The binder covers a surface of Nse1, from Schizosaccharomyces pombe, that spans two regions distant in sequence: a stretch of strand rich in basic side chains, and a group of helices and loops toward the C-terminus that mixes charged and hydrophobic residues. The binder is an antibody Fv.

Target: MEKERQDGLSDKHKFILQYIMCRTAGVDNEQVRELVQEQYGETATVEDVINELNNSLHNFDFKIKRVQDQLDGRLTLHFQNLSGDPVSQMATPYPPVQIELMRKIIEWIMKCDDYQYSLTTLQIQKLSRKEMGLAPSVIESHLHTFERDGWLRQREGIWTFTNHALAELDAYLHNEYESNLYECNACREIVIAGYVCDCGYCLHVYCCKHLAHVNCINCNTPWANATVIGRW

Starting design: VH: QVQLQQSGPRLVRPSQTLSLTCAISGDSVSDDSVAWSWIRQSPSRGLEWLGRTYYRSKWYDDYAVSVKSRITVNPDTSRNQFTLQLNSVTPEDTALYYCARDQGIVGAFLYYFDYWGQGTLVTVSS VL: QSALTQPASVSGSPGQSITISCTGTSSDVGGYNFVSWYQQHPDKAPKVLLYEVSNRPSGVSSRFSGSKSGNTASLTISGLQAEDQADYHCSSYTTSDTYVFGGGTKLTVL

Folding the sequences together gives this model.
Amino acid sequence: MEKERQDGLSDKHKFILQYIMCRTAGVDNEQVRELVQEQYGETATVEDVINELNNSLHNFDFKIKRVQDQLDGRLTLHFQNLSGDPVSQMATPYPPVQIELMRKIIEWIMKCDDYQYSLTTLQIQKLSRKEMGLAPSVIESHLHTFERDGWLRQREGIWTFTNHALAELDAYLHNEYESNLYECNACREIVIAGYVCDCGYCLHVYCCKHLAHVNCINCNTPWANATVIGRW
Amino acid sequence: QVQLQQSGPRLVRPSQTLSLTCAISGDSVSDDSVAWSWIRQSPSRGLEWLGRTYYRSKWYDDYAVSVKSRITVNPDTSRNQFTLQLNSVTPEDTALYYCARDQGIVGAFLYYFDYWGQGTLVTVSS
Amino acid sequence: QSALTQPASVSGSPGQSITISCTGTSSDVGGYNFVSWYQQHPDKAPKVLLYEVSNRPSGVSSRFSGSKSGNTASLTISGLQAEDQADYHCSSYTTSDTYVFGGGTKLTVL
Repeated sequence: MEKERQDGLSDKHKFILQYIMCRTAGVDNEQVRELVQEQYGETATVEDVINELNNSLHNFDFKIKRVQDQLDGRLTLHFQNLSGDPVSQMATPYPPVQIELMRKIIEWIMKCDDYQYSLTTLQIQKLSRKEMGLAPSVIESHLHTFERDGWLRQREGIWTFTNHALAELDAYLHNEYESNLYECNACREIVIAGYVCDCGYCLHVYCCKHLAHVNCINCNTPWANATVIGRW
Repeated sequence: QVQLQQSGPRLVRPSQTLSLTCAISGDSVSDDSVAWSWIRQSPSRGLEWLGRTYYRSKWYDDYAVSVKSRITVNPDTSRNQFTLQLNSVTPEDTALYYCARDQGIVGAFLYYFDYWGQGTLVTVSS
Repeated sequence: QSALTQPASVSGSPGQSITISCTGTSSDVGGYNFVSWYQQHPDKAPKVLLYEVSNRPSGVSSRFSGSKSGNTASLTISGLQAEDQADYHCSSYTTSDTYVFGGGTKLTVL
């Protein structure tokens, strides 16, 4: 048996932790599995190593969260700071105007109409001019910064949260936007890409596909008729 | 290493409440990657899942239809344990009761029980 | 009345391979790939052997393998050993978000 906790964490645990911490936008679970097997042997599991790290990290208000992609189910590991205001902490290198813009974008995504949980570049430019007086070219620059730093992602000018942002903002979104949230009935994580039945039963795109539900288990309405959450 | 240690009375009279406790070591009852289940075993019905509790930003529970009207599974974060309460028991509730960790990395997609308690034989008779 | 059907008993000699079946419906075994198998020695708690039909958790021998076709899942034990003598249970998650178990199979090593 490897000698654990001789100095808090073994050298192998510290290596795995550093690997995850250096990849601030998250790291593929399969890459970490390969490292765990290399360091601990073929029978070692990522789950055990991450659990042991989290037991030590909890004392410092840190955590490694495993996140499932809402569309394809790909698992990634994300190092989180649990203390304080997540938006302020993640935005620490930003000037005050960018911090305020990030808070506004979070609000606009969470309160957007028609279950979209996403905004076009034009929508962000229009809202930021109206509510903050910012020029469109300034917004494009800030959005590229937020994309580079792993907060937002876009496809064809449609912007939403990354998996990293969802993990970091989880407590914030639950505290500030409880009435605007959908949670998956299968895994209980926030839904920004999925389906909601008229009865309120809600699933991620991946959870719906993986569970092979043809109809909603609560009201028996076909999922083909459900309201789509998100633009994906 | 995760270990589950059960405790509770072994004899319960009909119409009373069966109450069992499962103490957790090596993990937290509020671990948001797993769930915590109760399963019972009898010669006539074999293994039977009863229900679970789990934390995902708040507490959730799911119960088997056969016992849903009588069952409560409660977490206790201060003692790092969870409990089974089964109301209005009959002799048909006589069984060997297990607590188990319901393994999940993210959500409920793994759907197996990786660690089990030692079992508590509960007899319901007058 | 278990929801999944297993043979009541099977037997084999050391070194042989044996297969235990677990038959359900389109609402469980046939509808999903969430079948798991447990080994239970006398007076012991069950121990997981396989999940998601064929995946082995850490520490489980490669002599245990699993498969599924239609509504029937199978556990195969190759190279049968005396310590394999135990009860074997299958389980499946259902489209009603519950778990169901088979009635169990007693394996006797001759």

Numbering is sequential along each chain. Binder residues carry a VH or VL label, and unlabelled residues belong to the target. All structures and effects described here come from computational prediction, not measurement.

At the start, VH Asp32 pairs with Lys63, CDR-H2 gathers around Arg188, CDR-H3 reaches both regions, and CDR-L1 lies against His210, Leu211 and His213. Each trial is compared with the reference, the best design up to that point.

## Trial 1: Four aromatic substitutions

VH Tyr54→Trp + VH Val106→Tyr + VH Phe109→Tyr + VL Tyr32→Phe is expected to reduce affinity sharply. In the reference, VH Tyr54 hydrogen-bonds to Arg188 and VL Tyr32 to His213, while VH Val106 rests on Arg66 and Val67, and VH Phe109 on Cys207 and His210. Lost hydroxyls or added bulk could be responsible, but the variant cannot be placed reliably on the target.

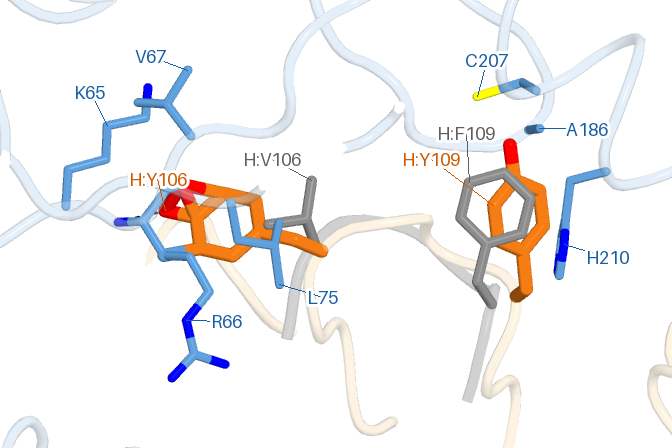
VH Phe109→Tyr and VH Val106→Tyr near Arg66, Val67, Cys207 and His210, with old side chains gray, new ones orange and target residues blue. Each close-up shows one of several predicted models, with close polar atoms joined by dashes; the discussion ignores those that don't recur across predictions.

## Trial 2: Alanines in CDR-H3

VH Val106→Ala + VH Gly107→Ala is predicted to be neutral. The first substitution gives up packing against Arg66 and Val67, and the second trades a faint contact with Cys187 for faint ones with Arg66, Gln68 and Leu75. The valine's packing seems dispensable here. The starting design remains the reference.

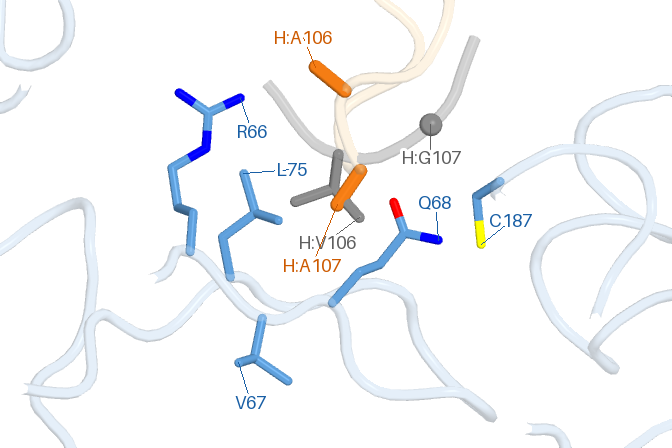
VH Val106→Ala and VH Gly107→Ala beside Arg66, Val67, Gln68 and Leu75.

## Trial 3: Five positions in four loops

VH Tyr54→Asn + VH Gln103→Arg + VH Phe109→His + VL Tyr32→Val + VL Asp97→His is predicted to be deleterious. Three aromatics changed in trial 1 are replaced again, along with VL Asp97, which hydrogen-bonds to Tyr201, and VH Gln103, which grazes Glu47. The overlap suggests that those rings matter, although the variant's placement is too uncertain to reveal new contacts.

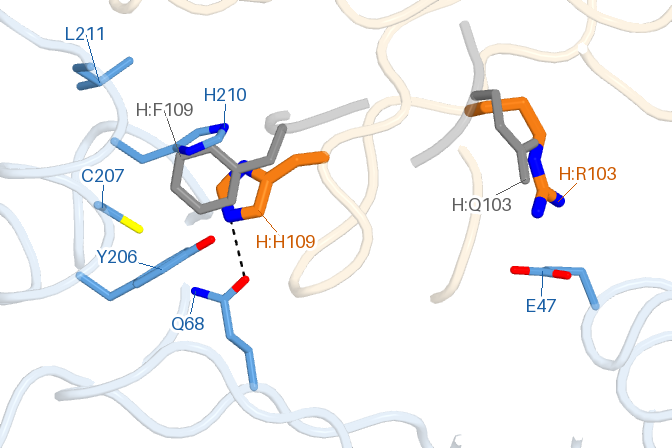
VH Phe109→His and VH Gln103→Arg with Glu47, Cys207 and His210.

## Trial 4: Charges in CDR-H1, H2 and L3

VH Ser28→Arg + VH Ser33→Glu + VH Val34→Tyr + VH Ser57→Arg + VL Asp97→Ser is expected to enhance affinity. Where VH Ser57 reaches only Asp170 and His174, the arginine forms salt bridges with Asp170, Glu183 and Glu189 and hydrogen-bonds to His174 and the Arg188 backbone. A long cationic side chain plausibly suits this acidic patch.

Three previously idle positions also engage: VH Arg28 lies against His58, VH Glu33 pairs with Arg66, and VH Tyr34 brushes Asn51. VL Ser97 loses the bond to Tyr201. The contributions cannot be separated, and all five substitutions enter the reference.

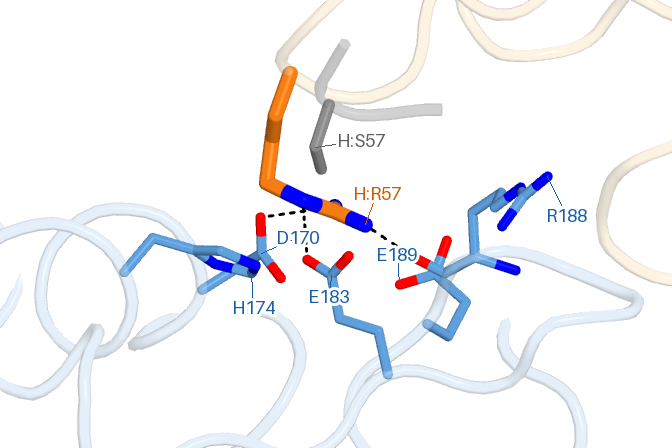
VH Ser57→Arg among Asp170, His174, Glu183, Arg188 and Glu189.

## Trial 5: CDR-H3 and CDR-L1

VH Gly107→Val + VH Tyr111→Leu + VL Phe34→His leaves predicted affinity about the same. The Fv shifts, and VH Val107 settles against Cys187. Meanwhile, VL His34 lacks the phenylalanine's packing on His210 and Leu211, and VH Leu111 loses a marginal contact with Leu211. Gains and losses may cancel, and the reference stands.

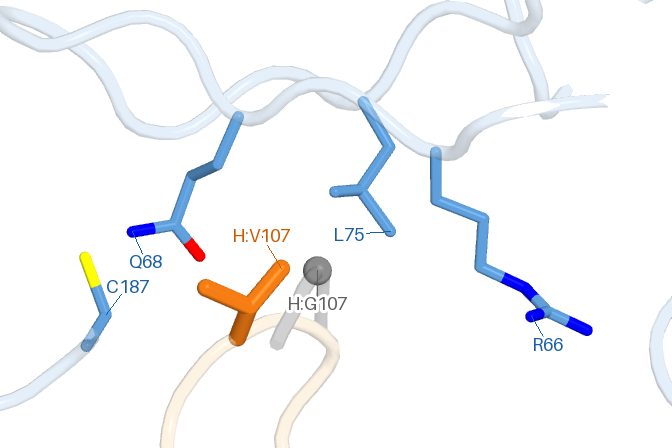
VH Gly107→Val with Arg66, Gln68, Leu75 and Cys187.

## Trial 6: Two arginines, a ring and a serine

A large reduction in affinity is expected from VH Arg56→Ile + VH Arg101→Ser + VH Phe109→Val + VL Ser96→Lys. In the reference, VH Phe109 lies among Gln68, Cys187, Tyr206 and Cys207, whereas the valine, in a shifted pose, meets only Leu75. VH Ile56 still contacts Arg188, VH Ser101 loses a slight contact with Asn51, and VL position 96 stays unengaged. Loss of the ring is a plausible cause, though it is not isolated.

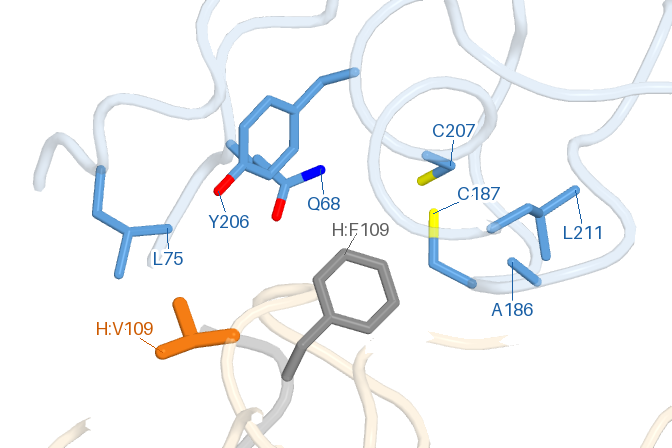
VH Phe109→Val with Gln68, Leu75, Cys187, Tyr206 and Cys207.

## Trial 7: The alanine pair with two asparagines

VH Ser37→Asn + VH Val106→Ala + VH Gly107→Ala + VL Ser36→Asn is predicted to be beneficial, and all four are carried forward. The contacts do not explain the gain. Neither asparagine engages the target, and the alanines merely skim Arg66 and Gln68, replacing equally light contacts. Since the pair is neutral in trial 2, the new background or an indirect effect of the asparagines may matter.

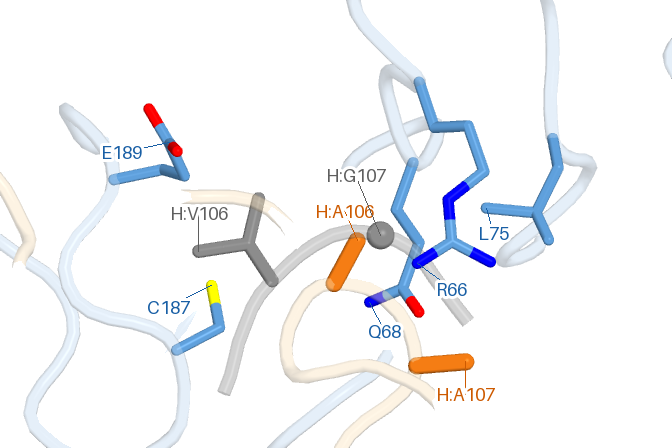
VH Val106→Ala and VH Gly107→Ala near Arg66, Gln68 and Cys187.

## Trial 8: Peripheral polar residues

With VH Asp31→Ser + VH Lys58→Arg + VL Arg56→Lys, affinity is expected to hold steady. VH Ser31 loses a glancing contact with Asn51, and the two basic positions have no stable partner before or after. Little changes directly at the interface, and none of the substitutions is kept.

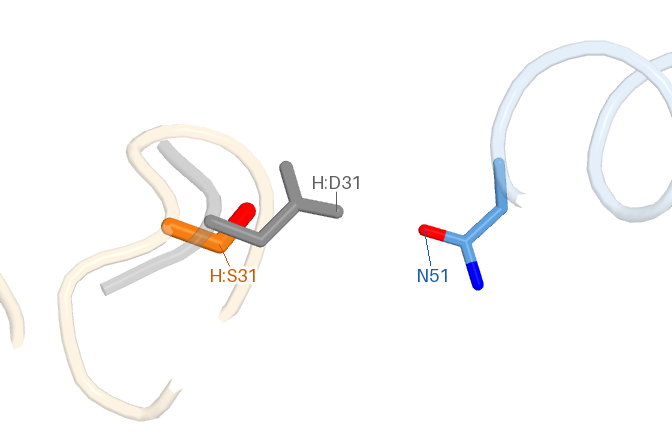
VH Asp31→Ser beside Asn51.

## Trial 9: Three serines

For VH Asp31→Ser + VH Asn37→Ser + VH Ala108→Ser, the prediction is neutral. VH position 108 moves its light contact from Gln68 to Arg66, and VH Glu33 exchanges its Arg66 salt bridge for a hydrogen bond to Asn54. Reverting VH Asn37 appears tolerable in this company, but the reference is unchanged.

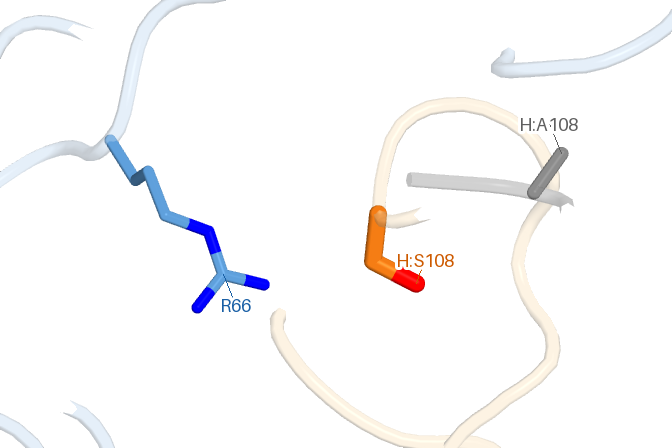
VH Ala108→Ser near Arg66, with the old binder superimposed on the new pose.

## Trial 10: Proline in CDR-H3

VH Asp31→Ser + VH Ala107→Pro + VH Ala108→Ser is expected to make little difference to affinity. In place of two faint contacts with Gln68, VH Pro107 presses against Arg66 and Leu75, and VH Ser108 hydrogen-bonds to Arg66. Losses elsewhere, including VL Thr95 against His213, may offset these gains. The variant is set aside.

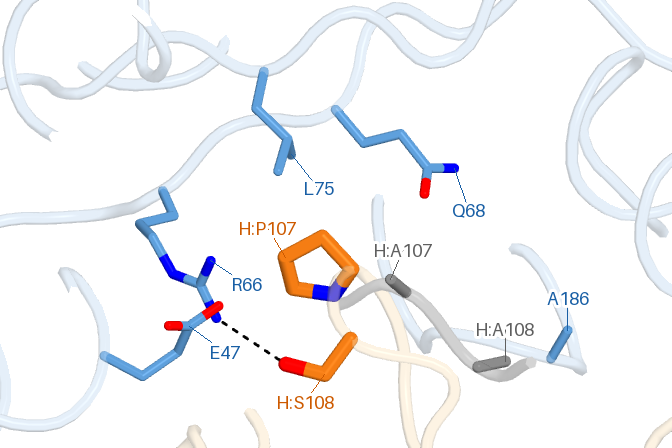
VH Ala107→Pro and VH Ala108→Ser with Arg66, Gln68 and Leu75.

## Trial 11: Tryptophan and leucine

VH Glu33→Trp + VL Ser58→Leu is predicted to be neutral and is not retained. The tryptophan replaces salt bridges to Lys63 and Arg66 with packing against Glu47, Ile50, Arg66 and Leu77. The leucine spreads over Gln37 and Glu42 through Thr45 but loses the serine's hydrogen bond to the Glu42 backbone. Broader packing perhaps only compensates for the lost polar contacts.

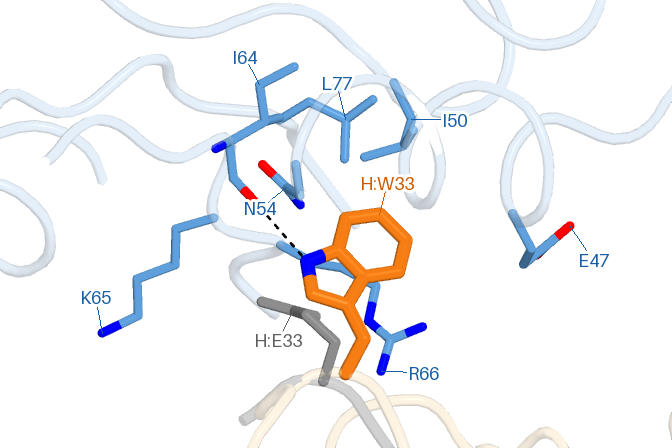
VH Glu33→Trp among Glu47, Ile50, Arg66 and Leu77.

## Trial 12: VH positions 31, 33 and 103

VH Asp31→Ser + VH Glu33→Tyr + VH Gln103→Arg leaves expected affinity essentially unchanged, so the reference stays. VH Tyr33 gives up the glutamate's salt bridges to lie against Ile50 and Arg66. VH Arg103 turns a passing contact with Glu47 into a salt bridge, but also approaches Arg66, where repulsion may erode the benefit.

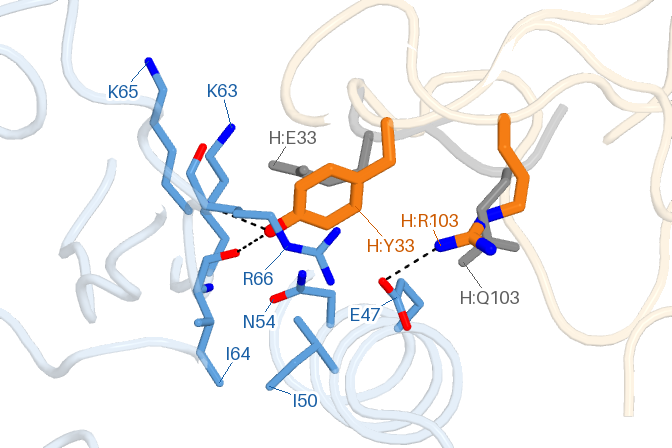
VH Glu33→Tyr and VH Gln103→Arg with Glu47, Ile50, Lys63 and Arg66.

## Trial 13: VH positions 33 and 103

VH Glu33→Tyr + VH Gln103→Arg is expected to enhance affinity, and both join the reference. VH Tyr33, again without the salt bridges, now rests on Glu47 and Arg66. VH Arg103 pairs with Glu47 without crowding Arg66, and VH Tyr34 adds a hydrogen bond to Glu47.

The only difference from trial 12 is that VH Asp31 remains. It scarcely meets the target in the reference, so its influence is probably indirect, perhaps through loop shape or local charge.

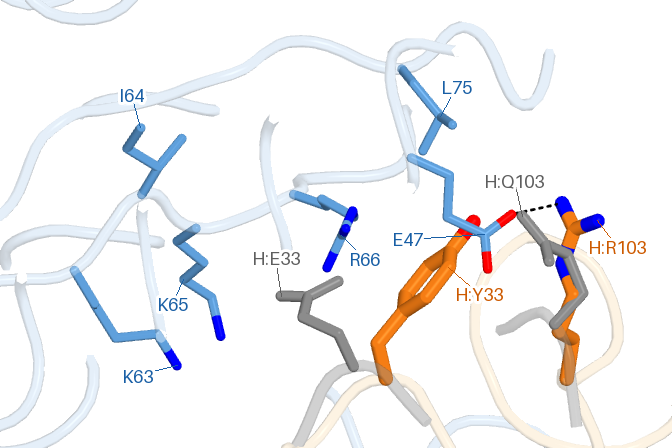
VH Glu33→Tyr and VH Gln103→Arg with Glu47, Lys63 and Arg66.

## Trial 14: VH positions 28 and 56

VH Arg28→Ser + VH Arg56→Phe is predicted to be deleterious. VH Ser28 loses the hydrogen bond to Asn55 and the packing against His58, while VH Phe56 keeps contact with Arg188 and adds Glu189. The pose shifts, and the VH Gly26 backbone releases Asn51 and Asn55. A weaker hold on that helix could explain the result, but either substitution may contribute.

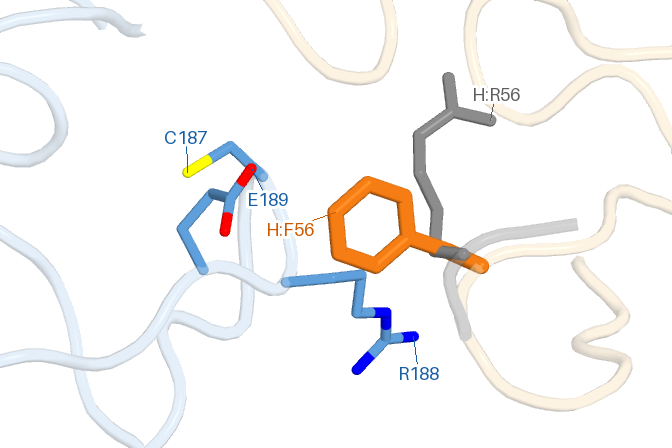
VH Arg56→Phe beside Cys187, Arg188 and Glu189.

## What this surface asks of a binder

The best design is that of trial 13, with predicted affinity far above that of the starting design.

Final design: VH: QVQLQQSGPRLVRPSQTLSLTCAISGDRVSDDYYAWNWIRQSPSRGLEWLGRTYYRRKWYDDYAVSVKSRITVNPDTSRNQFTLQLNSVTPEDTALYYCARDRGIAAAFLYYFDYWGQGTLVTVSS VL: QSALTQPASVSGSPGQSITISCTGTSSDVGGYNFVNWYQQHPDKAPKVLLYEVSNRPSGVSSRFSGSKSGNTASLTISGLQAEDQADYHCSSYTTSSTYVFGGGTKLTVL

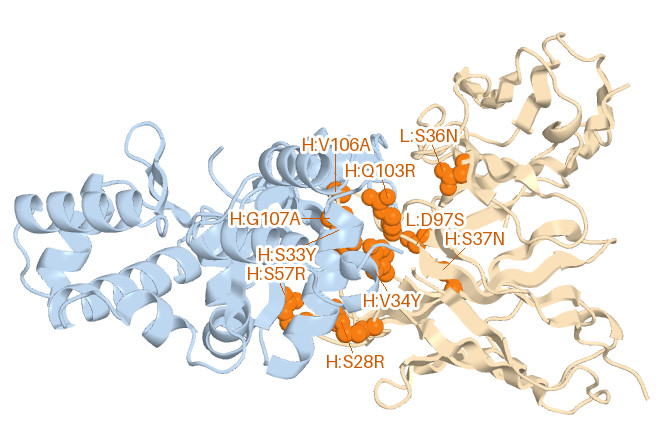
The final complex, with the target pale blue, the binder pale orange and side chains that differ from the start as orange spheres.

The predictions favor long, complementary charged side chains: VH Arg57 at Asp170, VH Arg103 at Glu47 and VH Asp32 at Lys63, with VH Arg28 reaching Asn55 and His58. They also favor tyrosines at VH positions 33 and 34 around Glu47, with VH Asp31 retained nearby. The gains come from groups of substitutions, so individual credit remains an inference.

Aromatics carry much of the remaining interface, with VH Tyr54 and VH Tyr60 at Arg188, VH Phe109 at Ala186, and VL Tyr32 against Leu211 and His213. Small side chains suffice at VH positions 106 to 108.

The predictions argue against replacing VH Tyr54, VH Arg56, VH Phe109 or VL Tyr32, or removing VH Arg28, since every combination that does so fares worse. They also give little reason to add bulk merely for extra contact, and suggest keeping VH Arg103 clear of Arg66.